Student: The target is a signal transduction histidine kinase dimerisation/phosphoacceptor domain-containing protein from Candidatus Colwellbacteria: MENPGEGQEDHLRVLKHNLKTPLTVVKGYLSFWKNDSNLRFPPKKQKEFVMKALENAEKLEELINTTFEEIMKDYEKKENKVI

The starting nanobody, numbered sequentially, is: QVQLQESGGGLVQAGGSLRLSCAASGTTLSLYNAGWYRQAPGKEREFVATIVGSVATTYADSVKGRFTISRDNAKNTVYLQMNSLKPEDTAVYYCAVIPISSPDDLYWGQGTQVTVSS

All structures and outcomes here are computed predictions, untested by experiment.

The binder's T57 grazes target Y29 and K52. Does T57V sacrifice binding strength?

Tutor: No, predicted strength is preserved. Valine grazes the same residues, suggesting the hydroxyl matters little. The parent sequence, our best so far, stays unchanged.

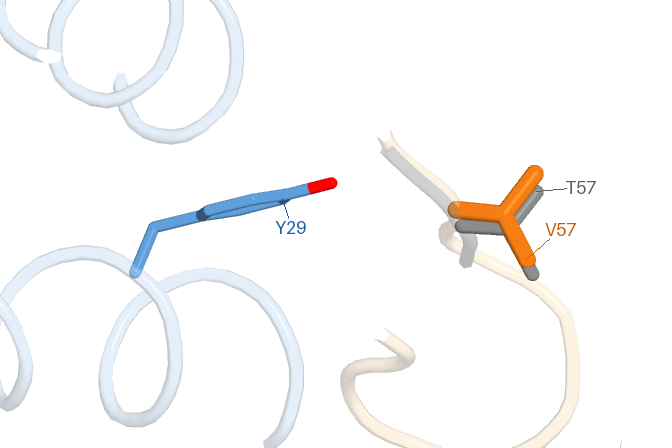
T57V beside target Y29, with the old side chain gray, the new one orange and target residues blue. Each close-up shows one of several predicted models, with close polar atoms joined by dashes; the text counts only contacts that most of the models share.

Student: L106 in CDR3 rests against target N38 and L39. Would the L106K mutant outcompete the parent sequence?

Tutor: No, it is predicted to lose. No reliable pose emerges, but a charged lysine may be a poor partner for the target's nonpolar L39.

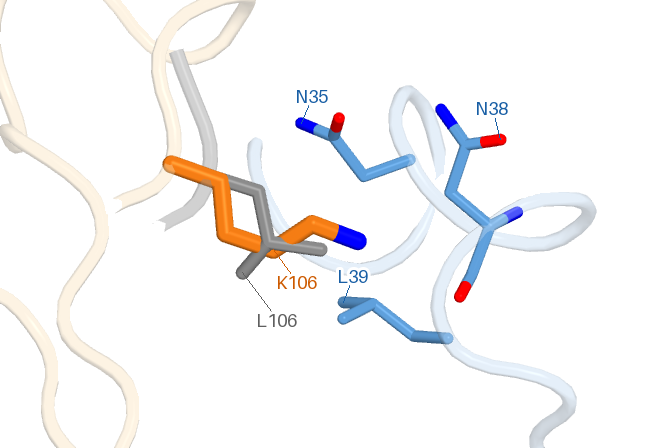
L106K with target N35, N38 and L39.

Student: T50 in CDR2 touches target F32 and F41. Give me a call on T50D: keep, cut, or indifferent?

Tutor: Cut; predicted binding worsens. The mutant's placement is uncertain, though burying a carboxylate against aromatic rings is probably costly.

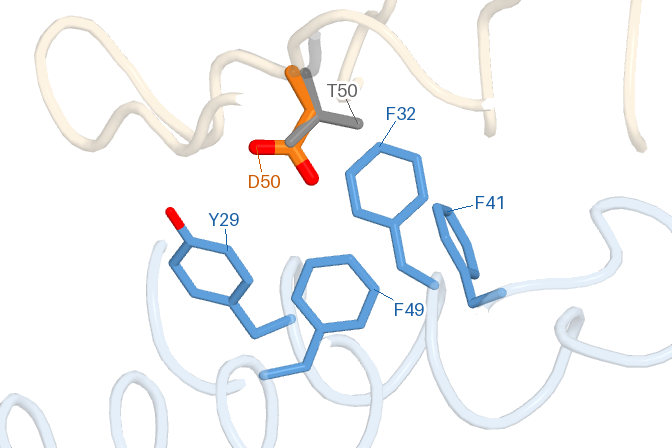
T50D with target Y29, F32, F41 and F49.

Student: In CDR2, V52 nestles against target V25, G28, Y29 and F32, while A56 skims V25 and Y29. Is V52I+A56L a stronger binder than the parent sequence?

Tutor: No, weaker in the prediction, with no dependable pose. The larger side chains may crowd the target helix, but neither swap can be blamed alone.

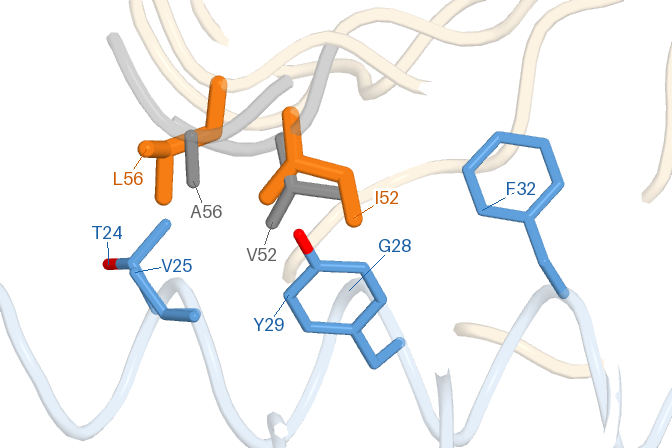
V52I+A56L with target V25, G28, Y29 and F32.

Student: T58 hydrogen-bonds to target Y29 and touches F49, while the binder's Y59 backbone bonds to target K45. Does T58I+Y59W gain or lose affinity?

Tutor: Neither; computed affinity is roughly conserved. The geometry is too uncertain to explain why, and the parent sequence stays.

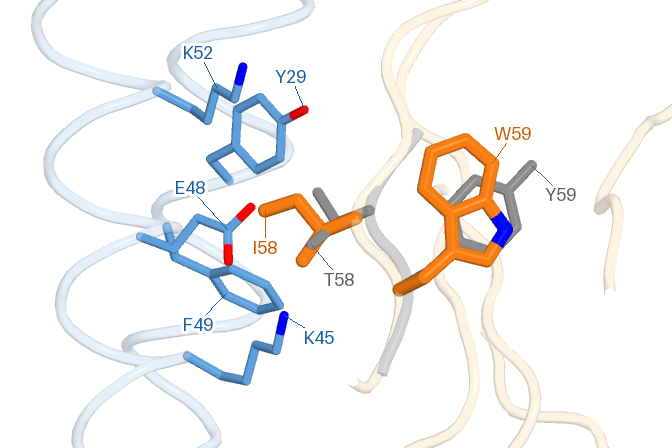
T58I+Y59W with target Y29, K45 and F49.

Student: A56 skims target V25 and Y29, and T58 meets target Y29 and F49. Does A56F+T58R sacrifice binding strength?

Tutor: Yes, predicted strength is sacrificed. Without a trustworthy pose, I can only suggest crowding, or repulsion between arginine and target K52.

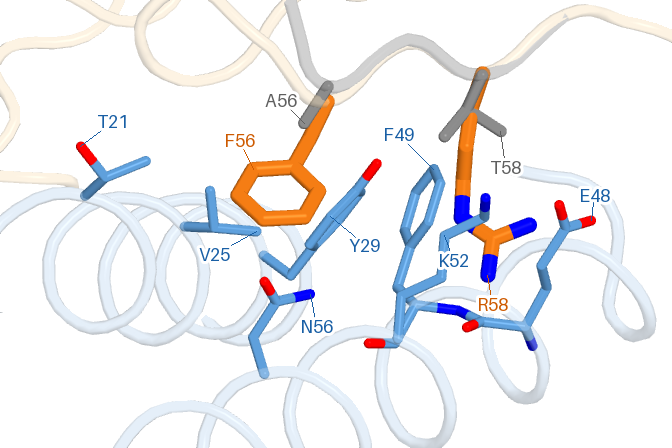
A56F+T58R laid onto the parent sequence's pose, with target V25, Y29, E48, F49 and K52.

Student: Back to L106, against target N38 and L39. Would L106V outcompete the parent sequence?

Tutor: Plausibly not; they look evenly matched in the prediction, so leucine stays. Valine retains those contacts and adds target N35. Elsewhere, new contacts appear while binder E44 loses its salt bridge to target R40. A smaller nonpolar residue seems tolerable here.

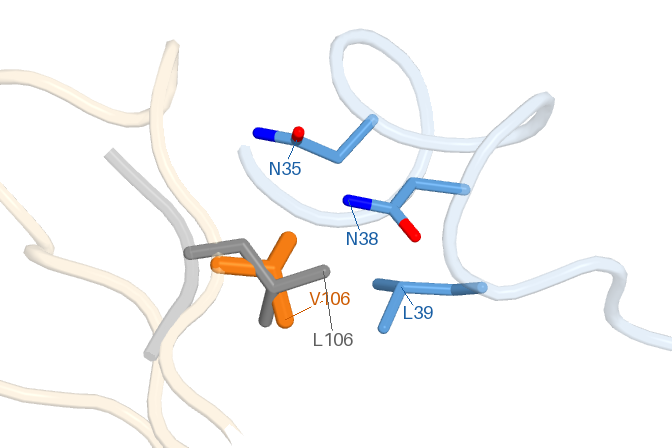
L106V with target N35, N38 and L39.

Student: N33 in CDR1 touches target G28 and F32 and hydrogen-bonds to S31. Binder V52 lies against the same helix. Your call on N33T+V52G?

Tutor: Cut; modelled binding worsens. No clear pose results. Glycine removes valine's packing surface and threonine may not reach target S31, so either could be responsible.

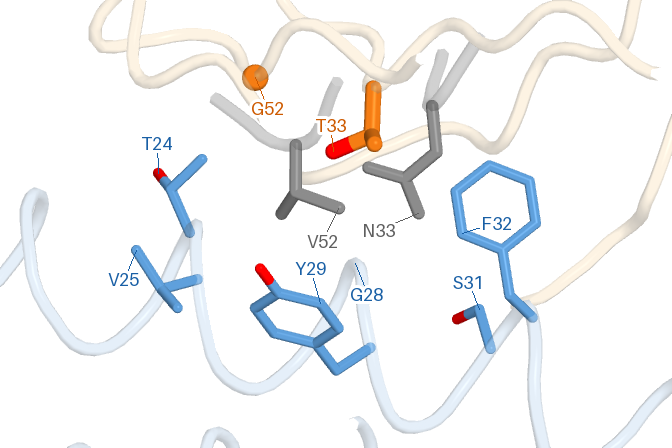
N33T+V52G with target V25, G28, Y29, S31 and F32.

Student: A56 only brushes target V25 and Y29. Is the A56S mutant a stronger binder?

Tutor: Yes, it is predicted to be stronger, and A56S enters the parent sequence. Serine sits against target Y29 and hydrogen-bonds to it, probably helping by adding a polar partner with little bulk. Binder T50, T57 and I100 gain contacts with target F49, K52 and G28 respectively, while binder P103 leaves target S31.

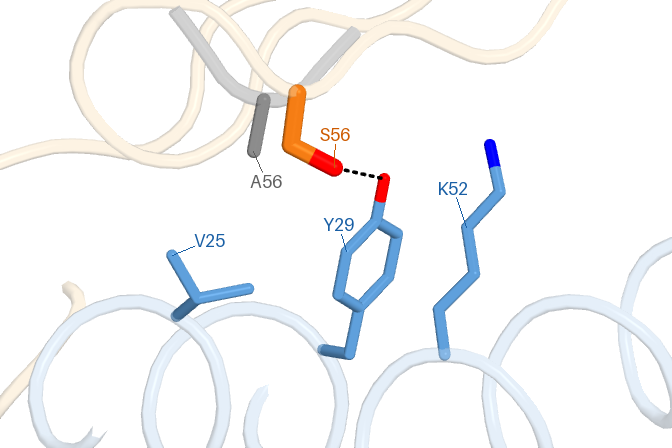
A56S with target V25, Y29 and K52.

Student: S101 in CDR3 hydrogen-bonds to target K27. Does S101Y gain or lose affinity?

Tutor: It loses predicted affinity. Tyrosine scarcely reaches K27, and binder I100 comes away from target K27 and G28. The ring probably displaces this stretch of loop.

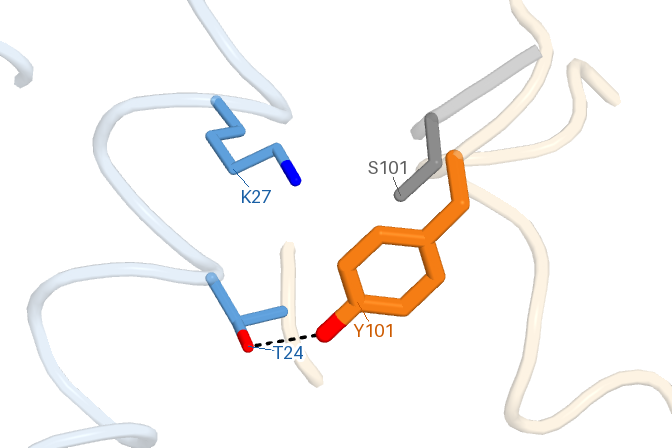
S101Y with target T24 and K27.

Student: Y59 bonds through its backbone to target K45. Does Y59H sacrifice binding strength?

Tutor: No, modelled strength is preserved. Histidine keeps the backbone bond, which may explain why the side chain matters little. Tyrosine stays.

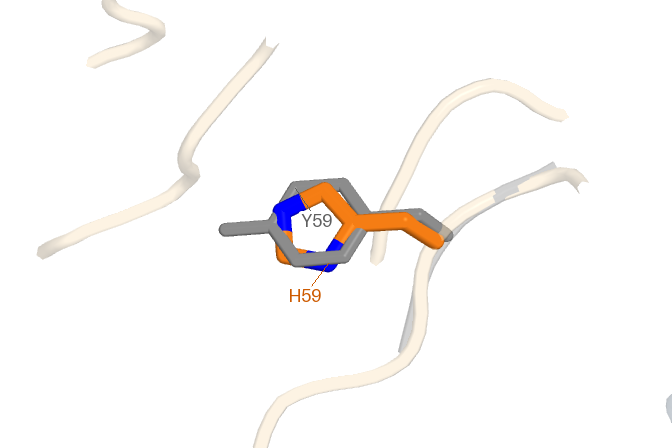
Y59H, with no target residue near enough to draw.

Student: N33 touches target G28 and F32, bonding to S31 and the G28 backbone. Binder I100 leans on target K27 and G28. Would N33E+I100N outcompete the parent sequence?

Tutor: No, it would be expected to lose. Its pose is unresolved. Glutamate may fit poorly against the helix, or asparagine may give up isoleucine's packing.

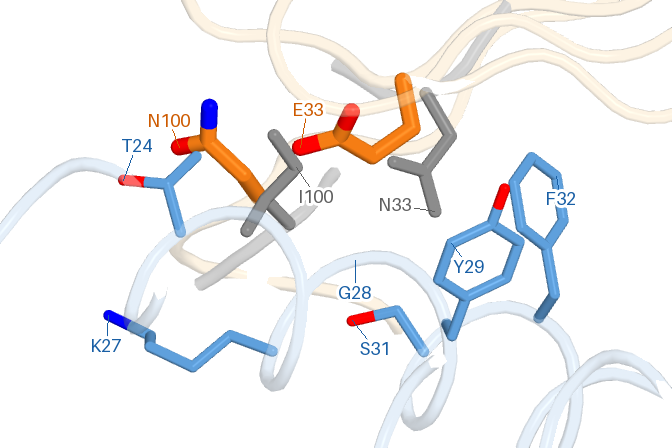
N33E+I100N with target K27, G28, S31 and F32.

Student: I98 in CDR3 contacts target F32, N35 and L39. Keep, cut, or indifferent on I98N?

Tutor: Keep; predicted binding improves, so I98N joins A56S. Asparagine still touches target F32 and now hydrogen-bonds to S31, while the binder's S102 backbone bonds to target K34. These bonds apparently outweigh the reduced packing and the loss of binder E44's salt bridge to target R40.

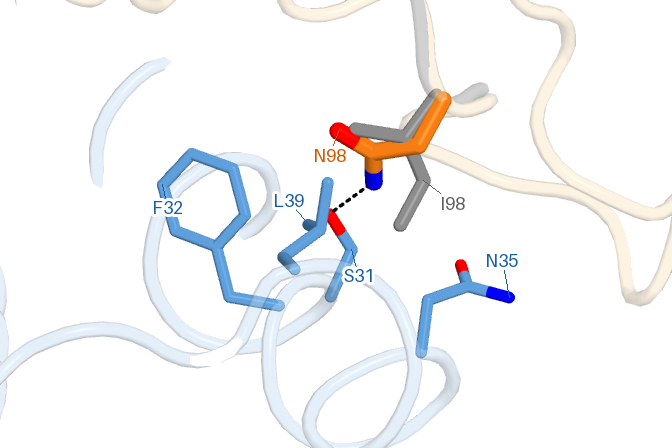
I98N with target S31, F32, N35 and L39.

Student: T58 now bonds to target Y29 and K52 and touches E48 and F49. Binder L106 meets target N35, N38 and L39. Is T58S+L106W a stronger binder?

Tutor: Yes, stronger by prediction, and both swaps carry forward. Serine hydrogen-bonds to target K45 and E48. Tryptophan spreads over target F32, S37, R40 and F41 and bonds to S37, while binder W108 leaves target L39. Broader aromatic packing or the rearranged bonds could explain the gain; neither swap is tested alone.

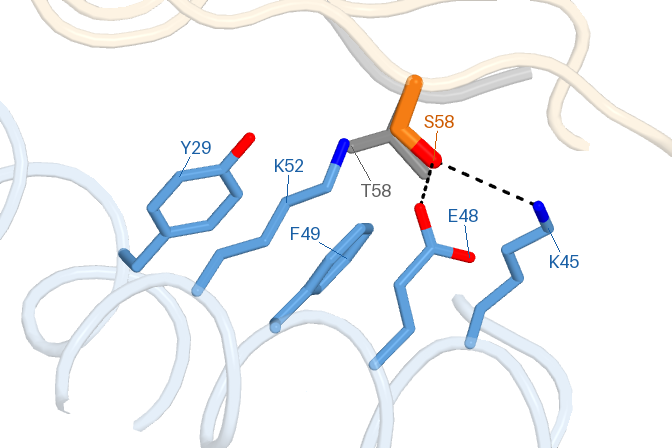
T58S with target Y29, K45, E48, F49 and K52.

Student: N33 bonds to target G28 and S31, and V52 covers target V25, G28, Y29 and F32. Does N33Y+V52K gain or lose affinity?

Tutor: It loses a great deal of predicted affinity, and no convincing pose emerges. A bulky ring and a buried charge could each disrupt the close approach to target G28.

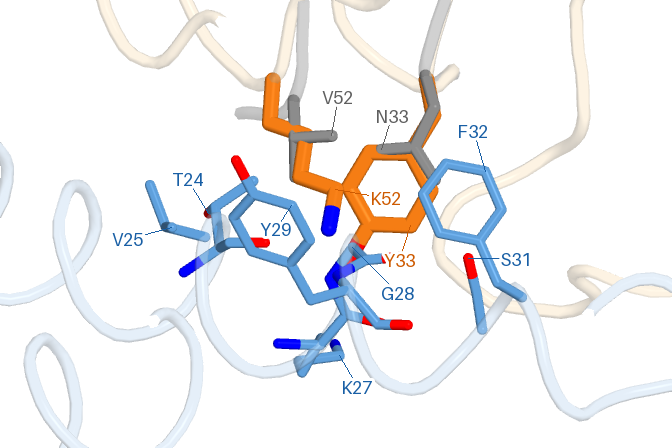
N33Y+V52K laid onto the parent sequence's pose, with target V25, G28, Y29, S31 and F32.

Student: Besides making those bonds, N33 rests on target G28 and F32. Does N33I alone sacrifice binding strength?

Tutor: Yes, predicted strength falls sharply. Isoleucine still touches both but cannot make asparagine's hydrogen bonds. Binder N98 also loses target S31 and F32, and binder V52 loses F32. N33's amide seems to hold this cluster together.

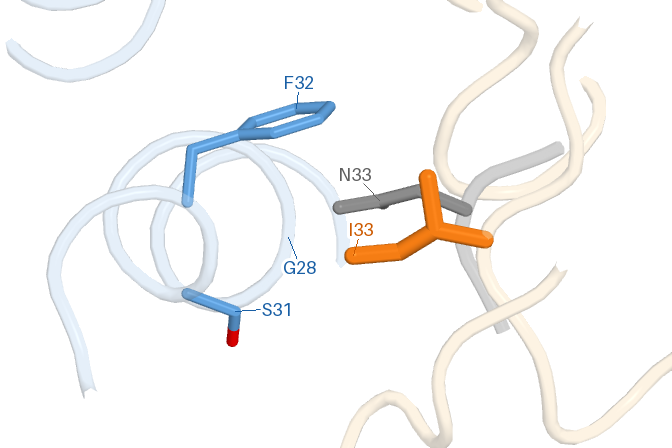
N33I with target G28, S31 and F32.

Student: Which design is best overall?

Tutor: A56S+T58S+I98N+L106W, predicted to bind far better than the start, with moderate confidence in its interface: QVQLQESGGGLVQAGGSLRLSCAASGTTLSLYNAGWYRQAPGKEREFVATIVGSVSTSYADSVKGRFTISRDNAKNTVYLQMNSLKPEDTAVYYCAVNPISSPDDWYWGQGTQVTVSS

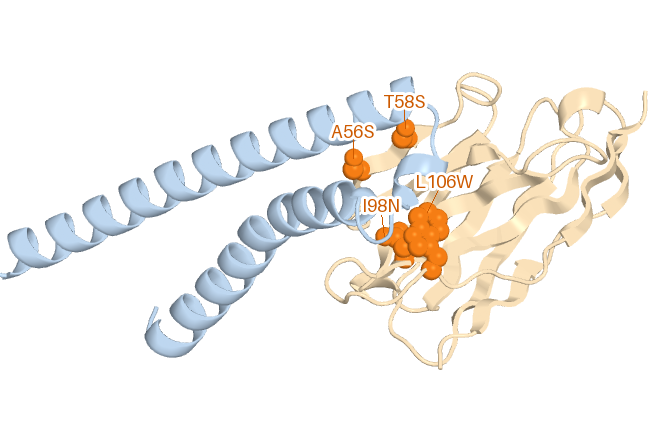
The final complex, with the target pale blue, the binder pale orange and the side chains of A56S+T58S+I98N+L106W as orange spheres.

Student: What does this target want from a binder?

Tutor: The predictions favor a close fit to the target helix bearing G28, Y29, S31 and F32, with compact hydrogen-bonding side chains. On the binder, that means asparagines at 33 and 98 for target S31, serine at 56 for target Y29, and serine at 101 for target K27. They also favor valine at 52, uncharged threonine at 50, and tryptophan at 106 together with serine at 58. Positions 57 and 59 bond through their backbones and appear more tolerant.

They disfavor replacing N33, putting aspartate at 50 or lysine at 106, and tyrosine at 101. Extra bulk at 52 and 56 also looks unfavorable, though that evidence comes only from paired swaps.